Q: The target is a peptidase A2 domain-containing protein from Candidatus Marsarchaeota, possibly just one domain, and the binder is an antibody Fv.

Target: MFFCEIYCVGSFKVKAKVRAVEGSKSIEVELLVDSGSTYTVLPQSVLNDLGVIPKSDVKLKIADGSTIVRKKGEVVLEIDGNSVTTQVVFGNEGVYLLGSVTMEEMALTPDLINKKLVPVEAYMMLV

Starting design: VH: QVQLQQWGAGLLKPSETLSLTCAVYGGSMDRFFWSWIRQPPGKGLEWIGEISLYFPPNYNPSLKSRVTMSVDTSKNQFSLKVSSVTAADTAVYFCARSDPFLYFMDVWGKGTTVTVSS VL: QSVLTQPPSASGTPGQRVSISCSGSSSNIGGYPVWWYQQLPGTAPKLLIFDNKARPSGVPDRFSGSKSGTSASLAISGLRSEDEADYYCAAYDLSLSAKVFGTGTKVTVL

Where does the antibody sit?

A: It covers target strands carrying Leu32, Ile62, Ile68 and Arg70, the stretch from Asn92 to Leu97, and helical Gln44 and Ser45. Binder residues are marked VH or VL, and numbering is sequential along each chain. All structures and interface effects here are computed, not measured.

Q: What does VL Tyr32Phe do?

A: This CDR-L1 tyrosine lies against target Gln44 and Glu93, hydrogen bonding to the latter. The substitution is expected to hurt badly. Phenylalanine only grazes both residues, suggesting that the hydroxyl anchors the ring.

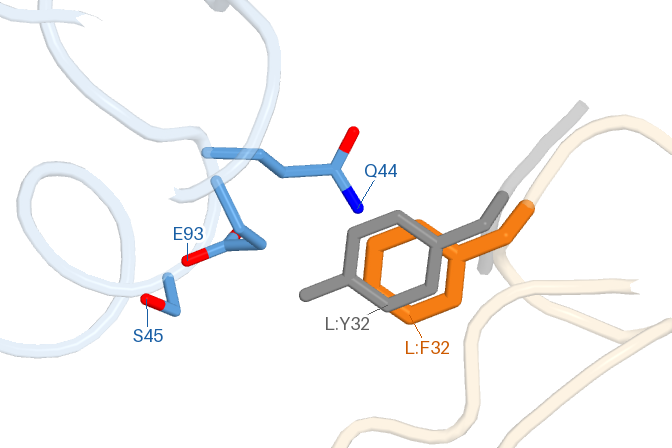
VL Tyr32Phe, old side chain gray and new orange, with target Gln44, Ser45 and Glu93 in blue. Here and below, any dashes link polar atoms that lie close in one sampled model; a bond that most other predictions lack is treated as absent in the text.

Q: And VL Tyr92Leu?

A: The CDR-L3 tyrosine also rests on target Glu93. Leucine is expected to hurt greatly. No reliable binding arrangement emerges, so a need for the broad ring is only an inference.

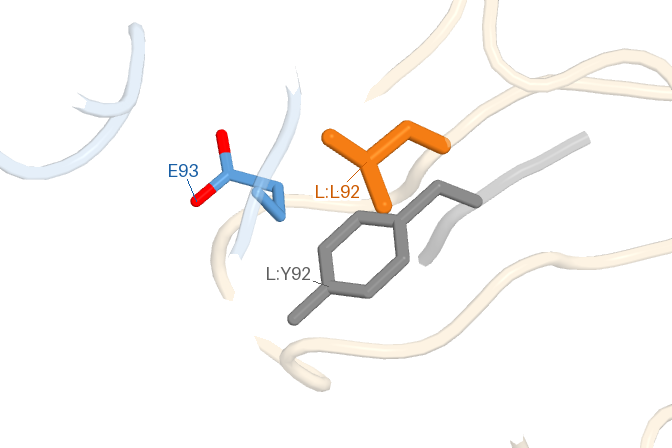
VL Tyr92Leu beside target Glu93.

Q: What about VH Phe55Ile+Phe101Trp?

A: VH Phe55, in CDR-H2, touches target Leu32 and Tyr96. VH Phe101, in CDR-H3, meets target Ile6, Tyr7, Cys8, Val95 and Leu97, while its backbone bonds to Arg70 and Asn92. The pair is expected to hurt severely. The complex is too uncertain to explain why, and neither substitution can be singled out.

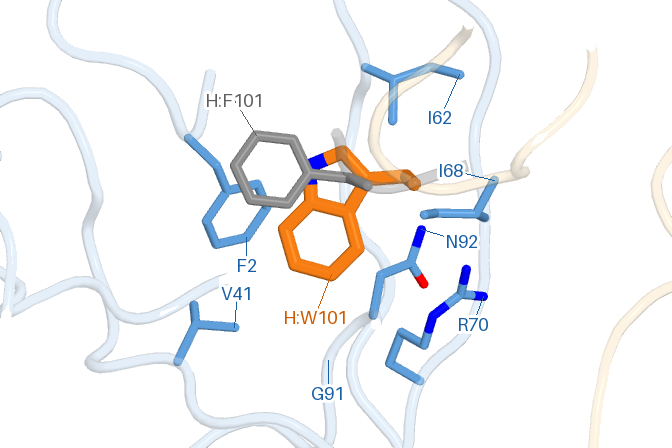
VH Phe101Trp near target Val41, Ile62 and Arg70.

Q: How does VH Phe101Leu+Phe104Tyr fare?

A: VH Phe101 occupies that largely nonpolar patch, while VH Phe104 has no stable target contact. Little change is expected, so the start remains the running best. Leucine keeps the backbone bonds and touches target Val41 instead. Gains elsewhere, including a salt bridge from VH Arg31 to target Asp34, may offset the lost packing.

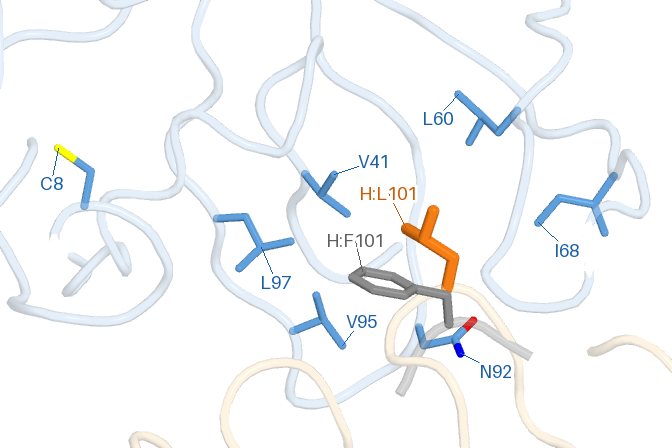
VH Phe101Leu among target Val41, Val95 and Leu97.

Q: And VH Phe101Gln?

A: Replacing the same ring, by target Val95 and Leu97, is expected to hurt. Glutamine retains the backbone bonds but none of the packing, probably because its amide suits these greasy neighbors poorly.

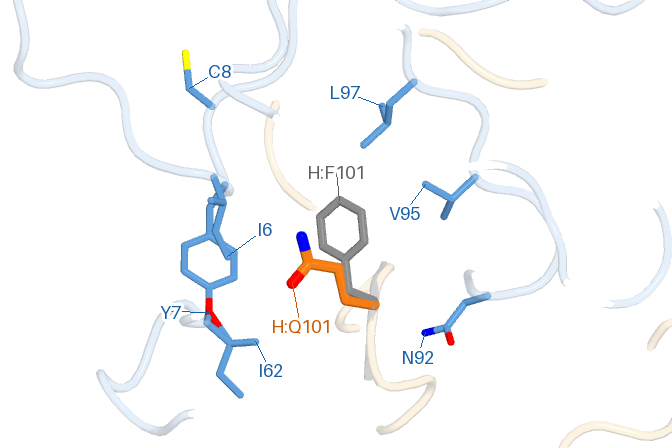
VH Phe101Gln with target Ile6, Val95 and Leu97.

Q: What happens with VH Tyr103Gln?

A: This CDR-H3 tyrosine leans on target Asn92 and hydrogen bonds to the Glu93 backbone. Glutamine is expected to hurt. Both interactions survive, so the cause may lie elsewhere, such as the lost bond between VH Tyr54 and target Gly10.

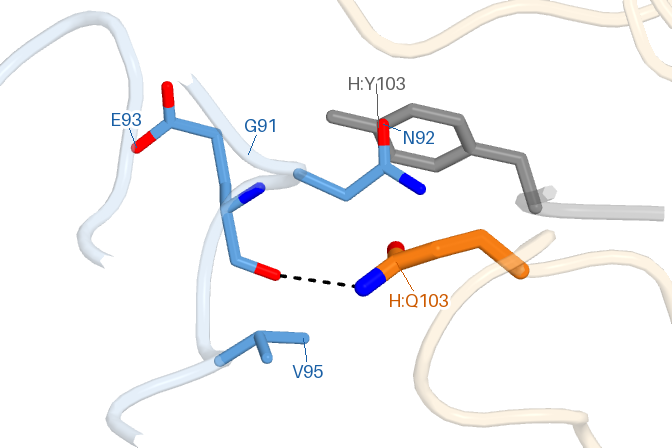
VH Tyr103Gln beside target Asn92 and Glu93.

Q: And VH Leu102Phe+Tyr103Leu?

A: VH Leu102 nestles against target Ile62 and Ile68, and VH Tyr103 against Asn92 and Glu93. Changing both is expected to hurt sharply. The antibody cannot be placed with confidence, leaving no contacts to interpret.

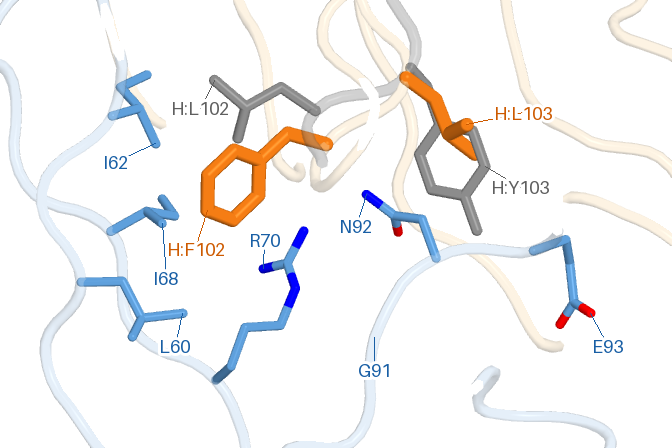
VH Leu102Phe+Tyr103Leu with target Ile62, Ile68, Asn92 and Glu93.

Q: What of VH Leu102Asn + VL Leu94Ser?

A: The VH leucine covers those target isoleucines, and the VL leucine, in CDR-L3, touches target Ser45. This variant is expected to hurt a great deal. Asparagine hydrogen bonds to target Arg70 instead, and serine makes no lasting contact. Lost nonpolar packing at either position could be responsible.

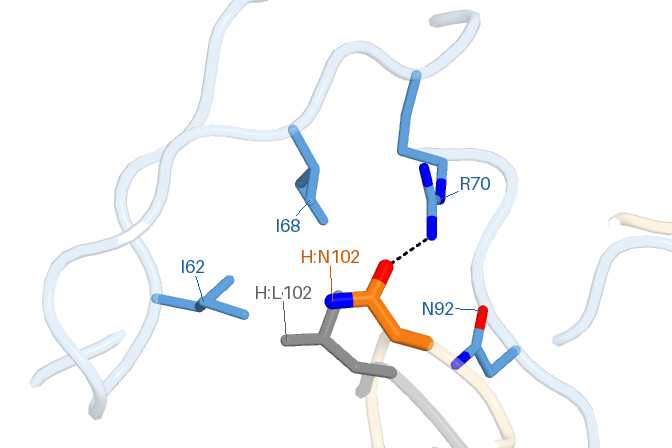
VH Leu102Asn near target Ile62, Ile68 and Arg70.

Q: How about VH Leu102Phe+Tyr103Trp?

A: The original pair spans target Ile62, Ile68, Asn92 and Glu93. These substitutions are expected to hurt. Phenylalanine still meets the isoleucines, while tryptophan trades the Glu93 backbone bond for one to Asn92. VH Pro100 and Phe101 lose target Cys8, so the added bulk may displace the loop.

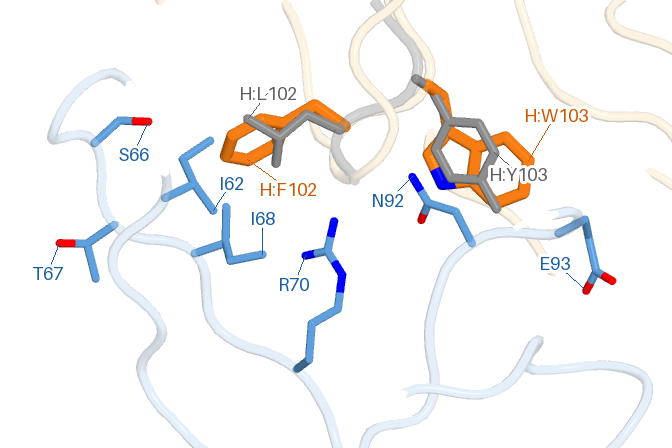
VH Leu102Phe+Tyr103Trp against target Ile62, Ile68, Asn92 and Glu93.

Q: And VH Phe101Tyr?

A: The phenylalanine reaches target residues 6 to 8, Val95 and Leu97. Adding a hydroxyl is expected to hurt. Tyrosine keeps the backbone bonds but leaves that patch for target Ile62, again suggesting that polar groups fit poorly there.

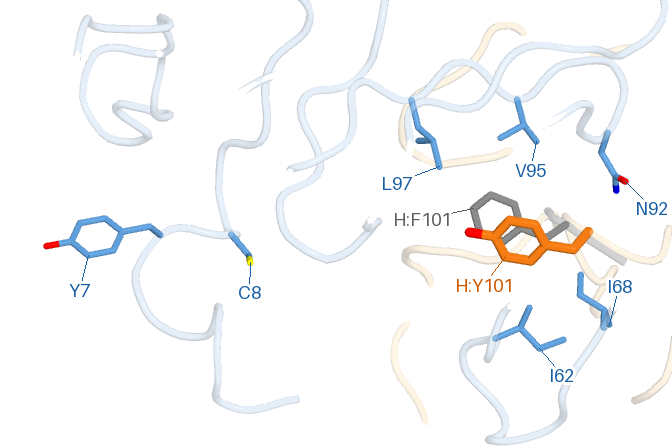
VH Phe101Tyr among target Ile62, Val95 and Leu97.

Q: What does VH Arg31Val+Phe101Met do?

A: VH Arg31, in CDR-H1, touches target Val9, next to the patch under VH Phe101. The pair is expected to make little difference and is not kept. Valine meets target Tyr7, and methionine meets Ile6 with its backbone bonds intact. VH position 101 seems to tolerate a nonpolar chain without a ring.

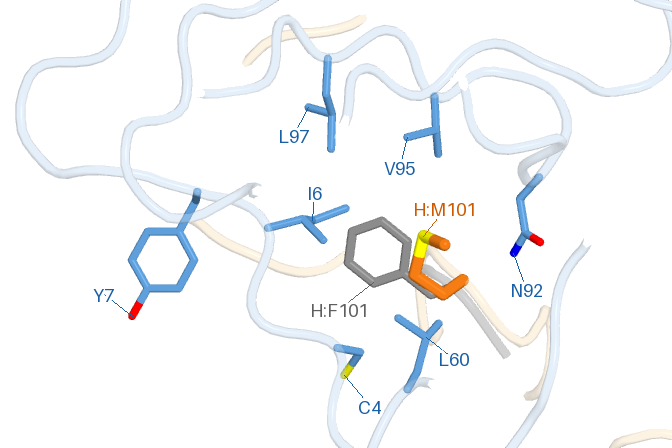
VH Phe101Met near target Ile6, Tyr7 and Leu97.

Q: And VH Leu102Met + VL Tyr32Val?

A: The leucine contacts target Ile62 and Ile68, the tyrosine Gln44 and Glu93. Together the substitutions are expected to hurt badly. No dependable structure results. Losing the VL hydroxyl plausibly contributes, as with VL Tyr32Phe, but methionine's share is unknown.

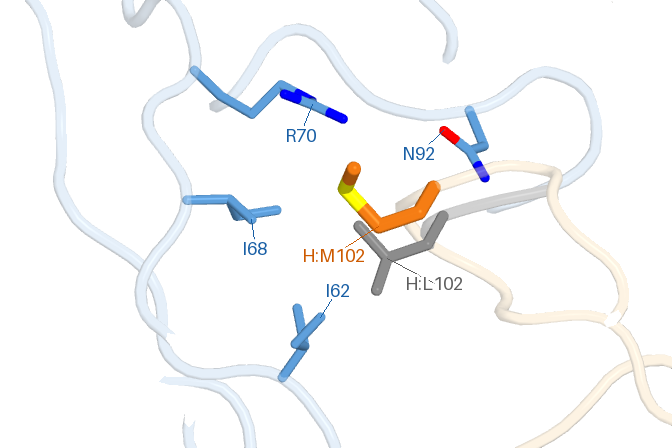
VH Leu102Met beside target Ile62 and Ile68.

Q: What about VH Phe33Tyr?

A: This CDR-H1 ring sits on target Val95. Tyrosine is expected to hurt. It bonds to the target Gly94 backbone but gives up Val95, and VH Tyr54 loses target Gly10. The new bond apparently fails to repay those losses.

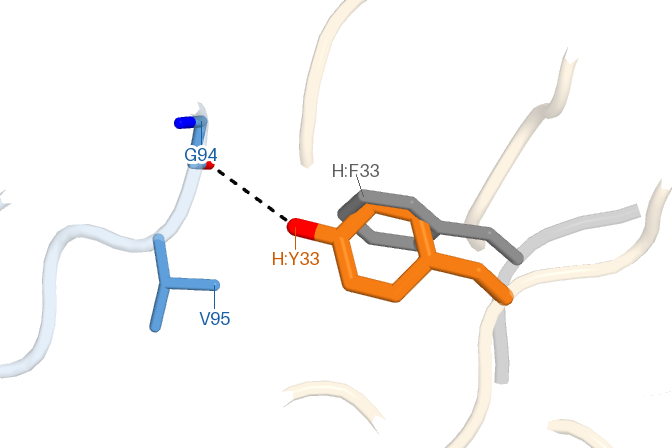
VH Phe33Tyr with target Gly94 and Val95.

Q: How does VH Asp30Glu+Pro100Phe fare?

A: VH Asp30 only brushes target Cys8. VH Pro100, in CDR-H3, rests against it and bonds through its backbone to target Asn92. The pair is expected to help greatly and becomes the running best.

Phenylalanine keeps that bond and covers target Val95, while glutamate has no steady partner. The antibody shifts: VH Arg31 leaves target Val9 for a salt bridge with Asp34, VH Phe101 reaches target Val41, and VH Tyr54 loses target Gly10. The new nonpolar packing may drive the gain, though neither substitution is tested alone.

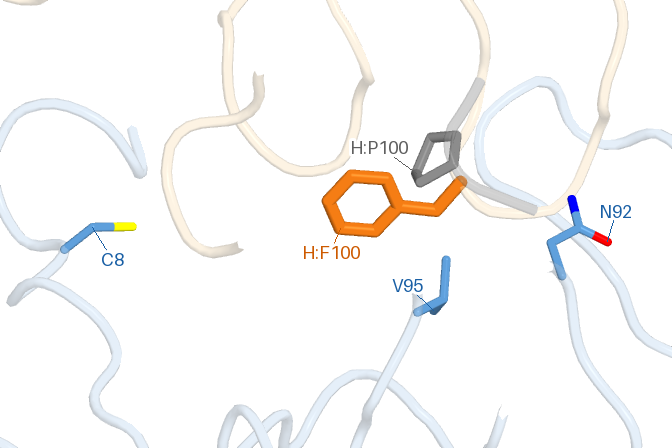
VH Pro100Phe with target Cys8, Asn92 and Val95.

Q: On that background, what does VH Phe33Pro do?

A: The ring still lies on target Val95, and proline is expected to hurt. It makes no stable contact, and the antibody moves, breaking the Asp34 salt bridge and bringing VH Asp99 near the like-charged target Asp64. As with tyrosine, losing Val95 probably matters.

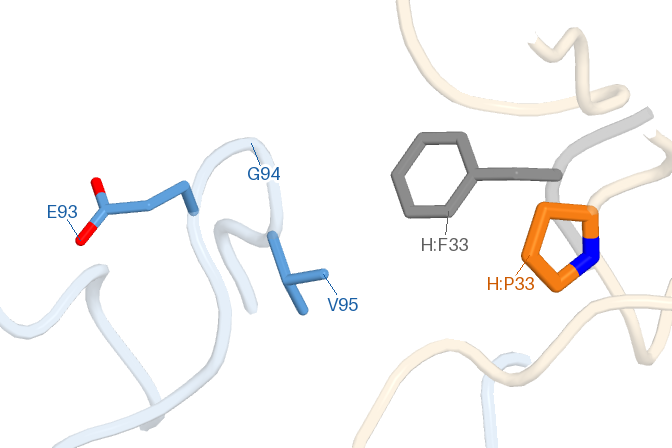
VH Phe33Pro near target Glu93, Gly94 and Val95.

Q: And VH Phe101Leu on the same background?

A: Here the phenylalanine touches target Val41, Ile62 and Leu97, with backbone bonds to Arg70 and Asn92. Leucine is expected to help and is carried forward. It retains Val41 and the Arg70 bond, while VH Phe55 and Phe100 gain target Leu97 and VH Tyr54 bonds to the target Ser11 backbone. The smaller side chain may make room for VH Phe100, which was absent from the earlier, neutral leucine variant.

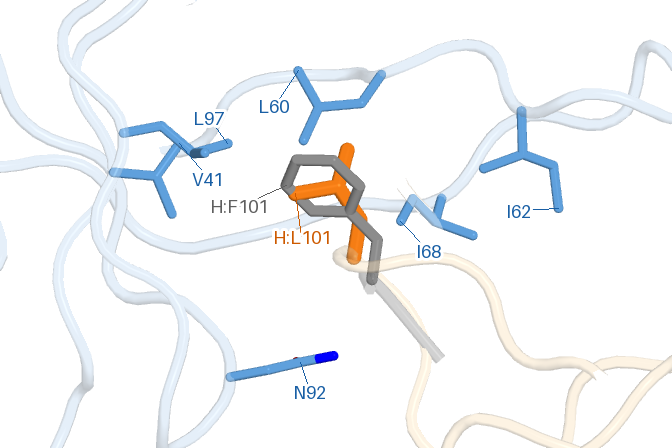
VH Phe101Leu among target Val41, Ile62 and Leu97.

Q: Which design is best overall?

A: VH Asp30Glu+Pro100Phe+Phe101Leu, which is predicted to be far better than the start and has a confidently modelled interface.

Final design: VH: QVQLQQWGAGLLKPSETLSLTCAVYGGSMERFFWSWIRQPPGKGLEWIGEISLYFPPNYNPSLKSRVTMSVDTSKNQFSLKVSSVTAADTAVYFCARSDFLLYFMDVWGKGTTVTVSS VL: QSVLTQPPSASGTPGQRVSISCSGSSSNIGGYPVWWYQQLPGTAPKLLIFDNKARPSGVPDRFSGSKSGTSASLAISGLRSEDEADYYCAAYDLSLSAKVFGTGTKVTVL

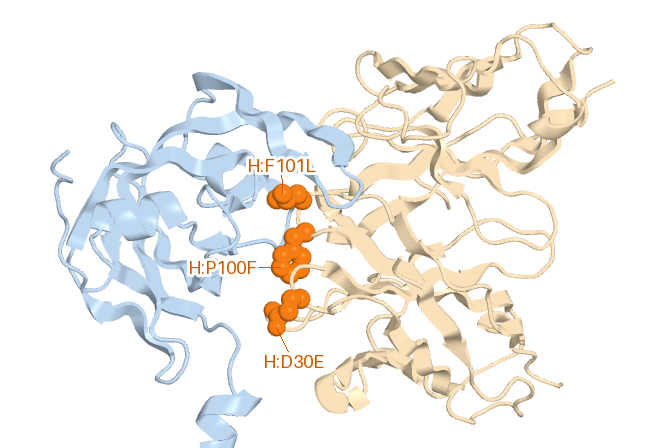
The final complex, target pale blue and binder pale orange, with side chains that differ from the start as orange spheres.

Q: What does this target want from a binder?

A: The predictions favor a nonpolar center: VH Phe33, Phe55 and Phe100 around target Val95, the last two also on Leu97, VH Leu101 on target Val41, and VH Leu102 on target Ile62 and Ile68. Around target Glu93 they favor tyrosines, with VL Tyr32 and VH Tyr103 hydrogen bonding and VL Tyr92 packing. Modelled salt bridges join VH Arg31 to target Asp34 and VL Asp51 to target Arg70.

They disfavor replacing those tyrosines, putting polar groups at VH position 101, or trading the packing of VH Phe33 for a hydrogen bond. Keeping VH Leu102 also looks prudent, though it is only ever changed alongside another residue.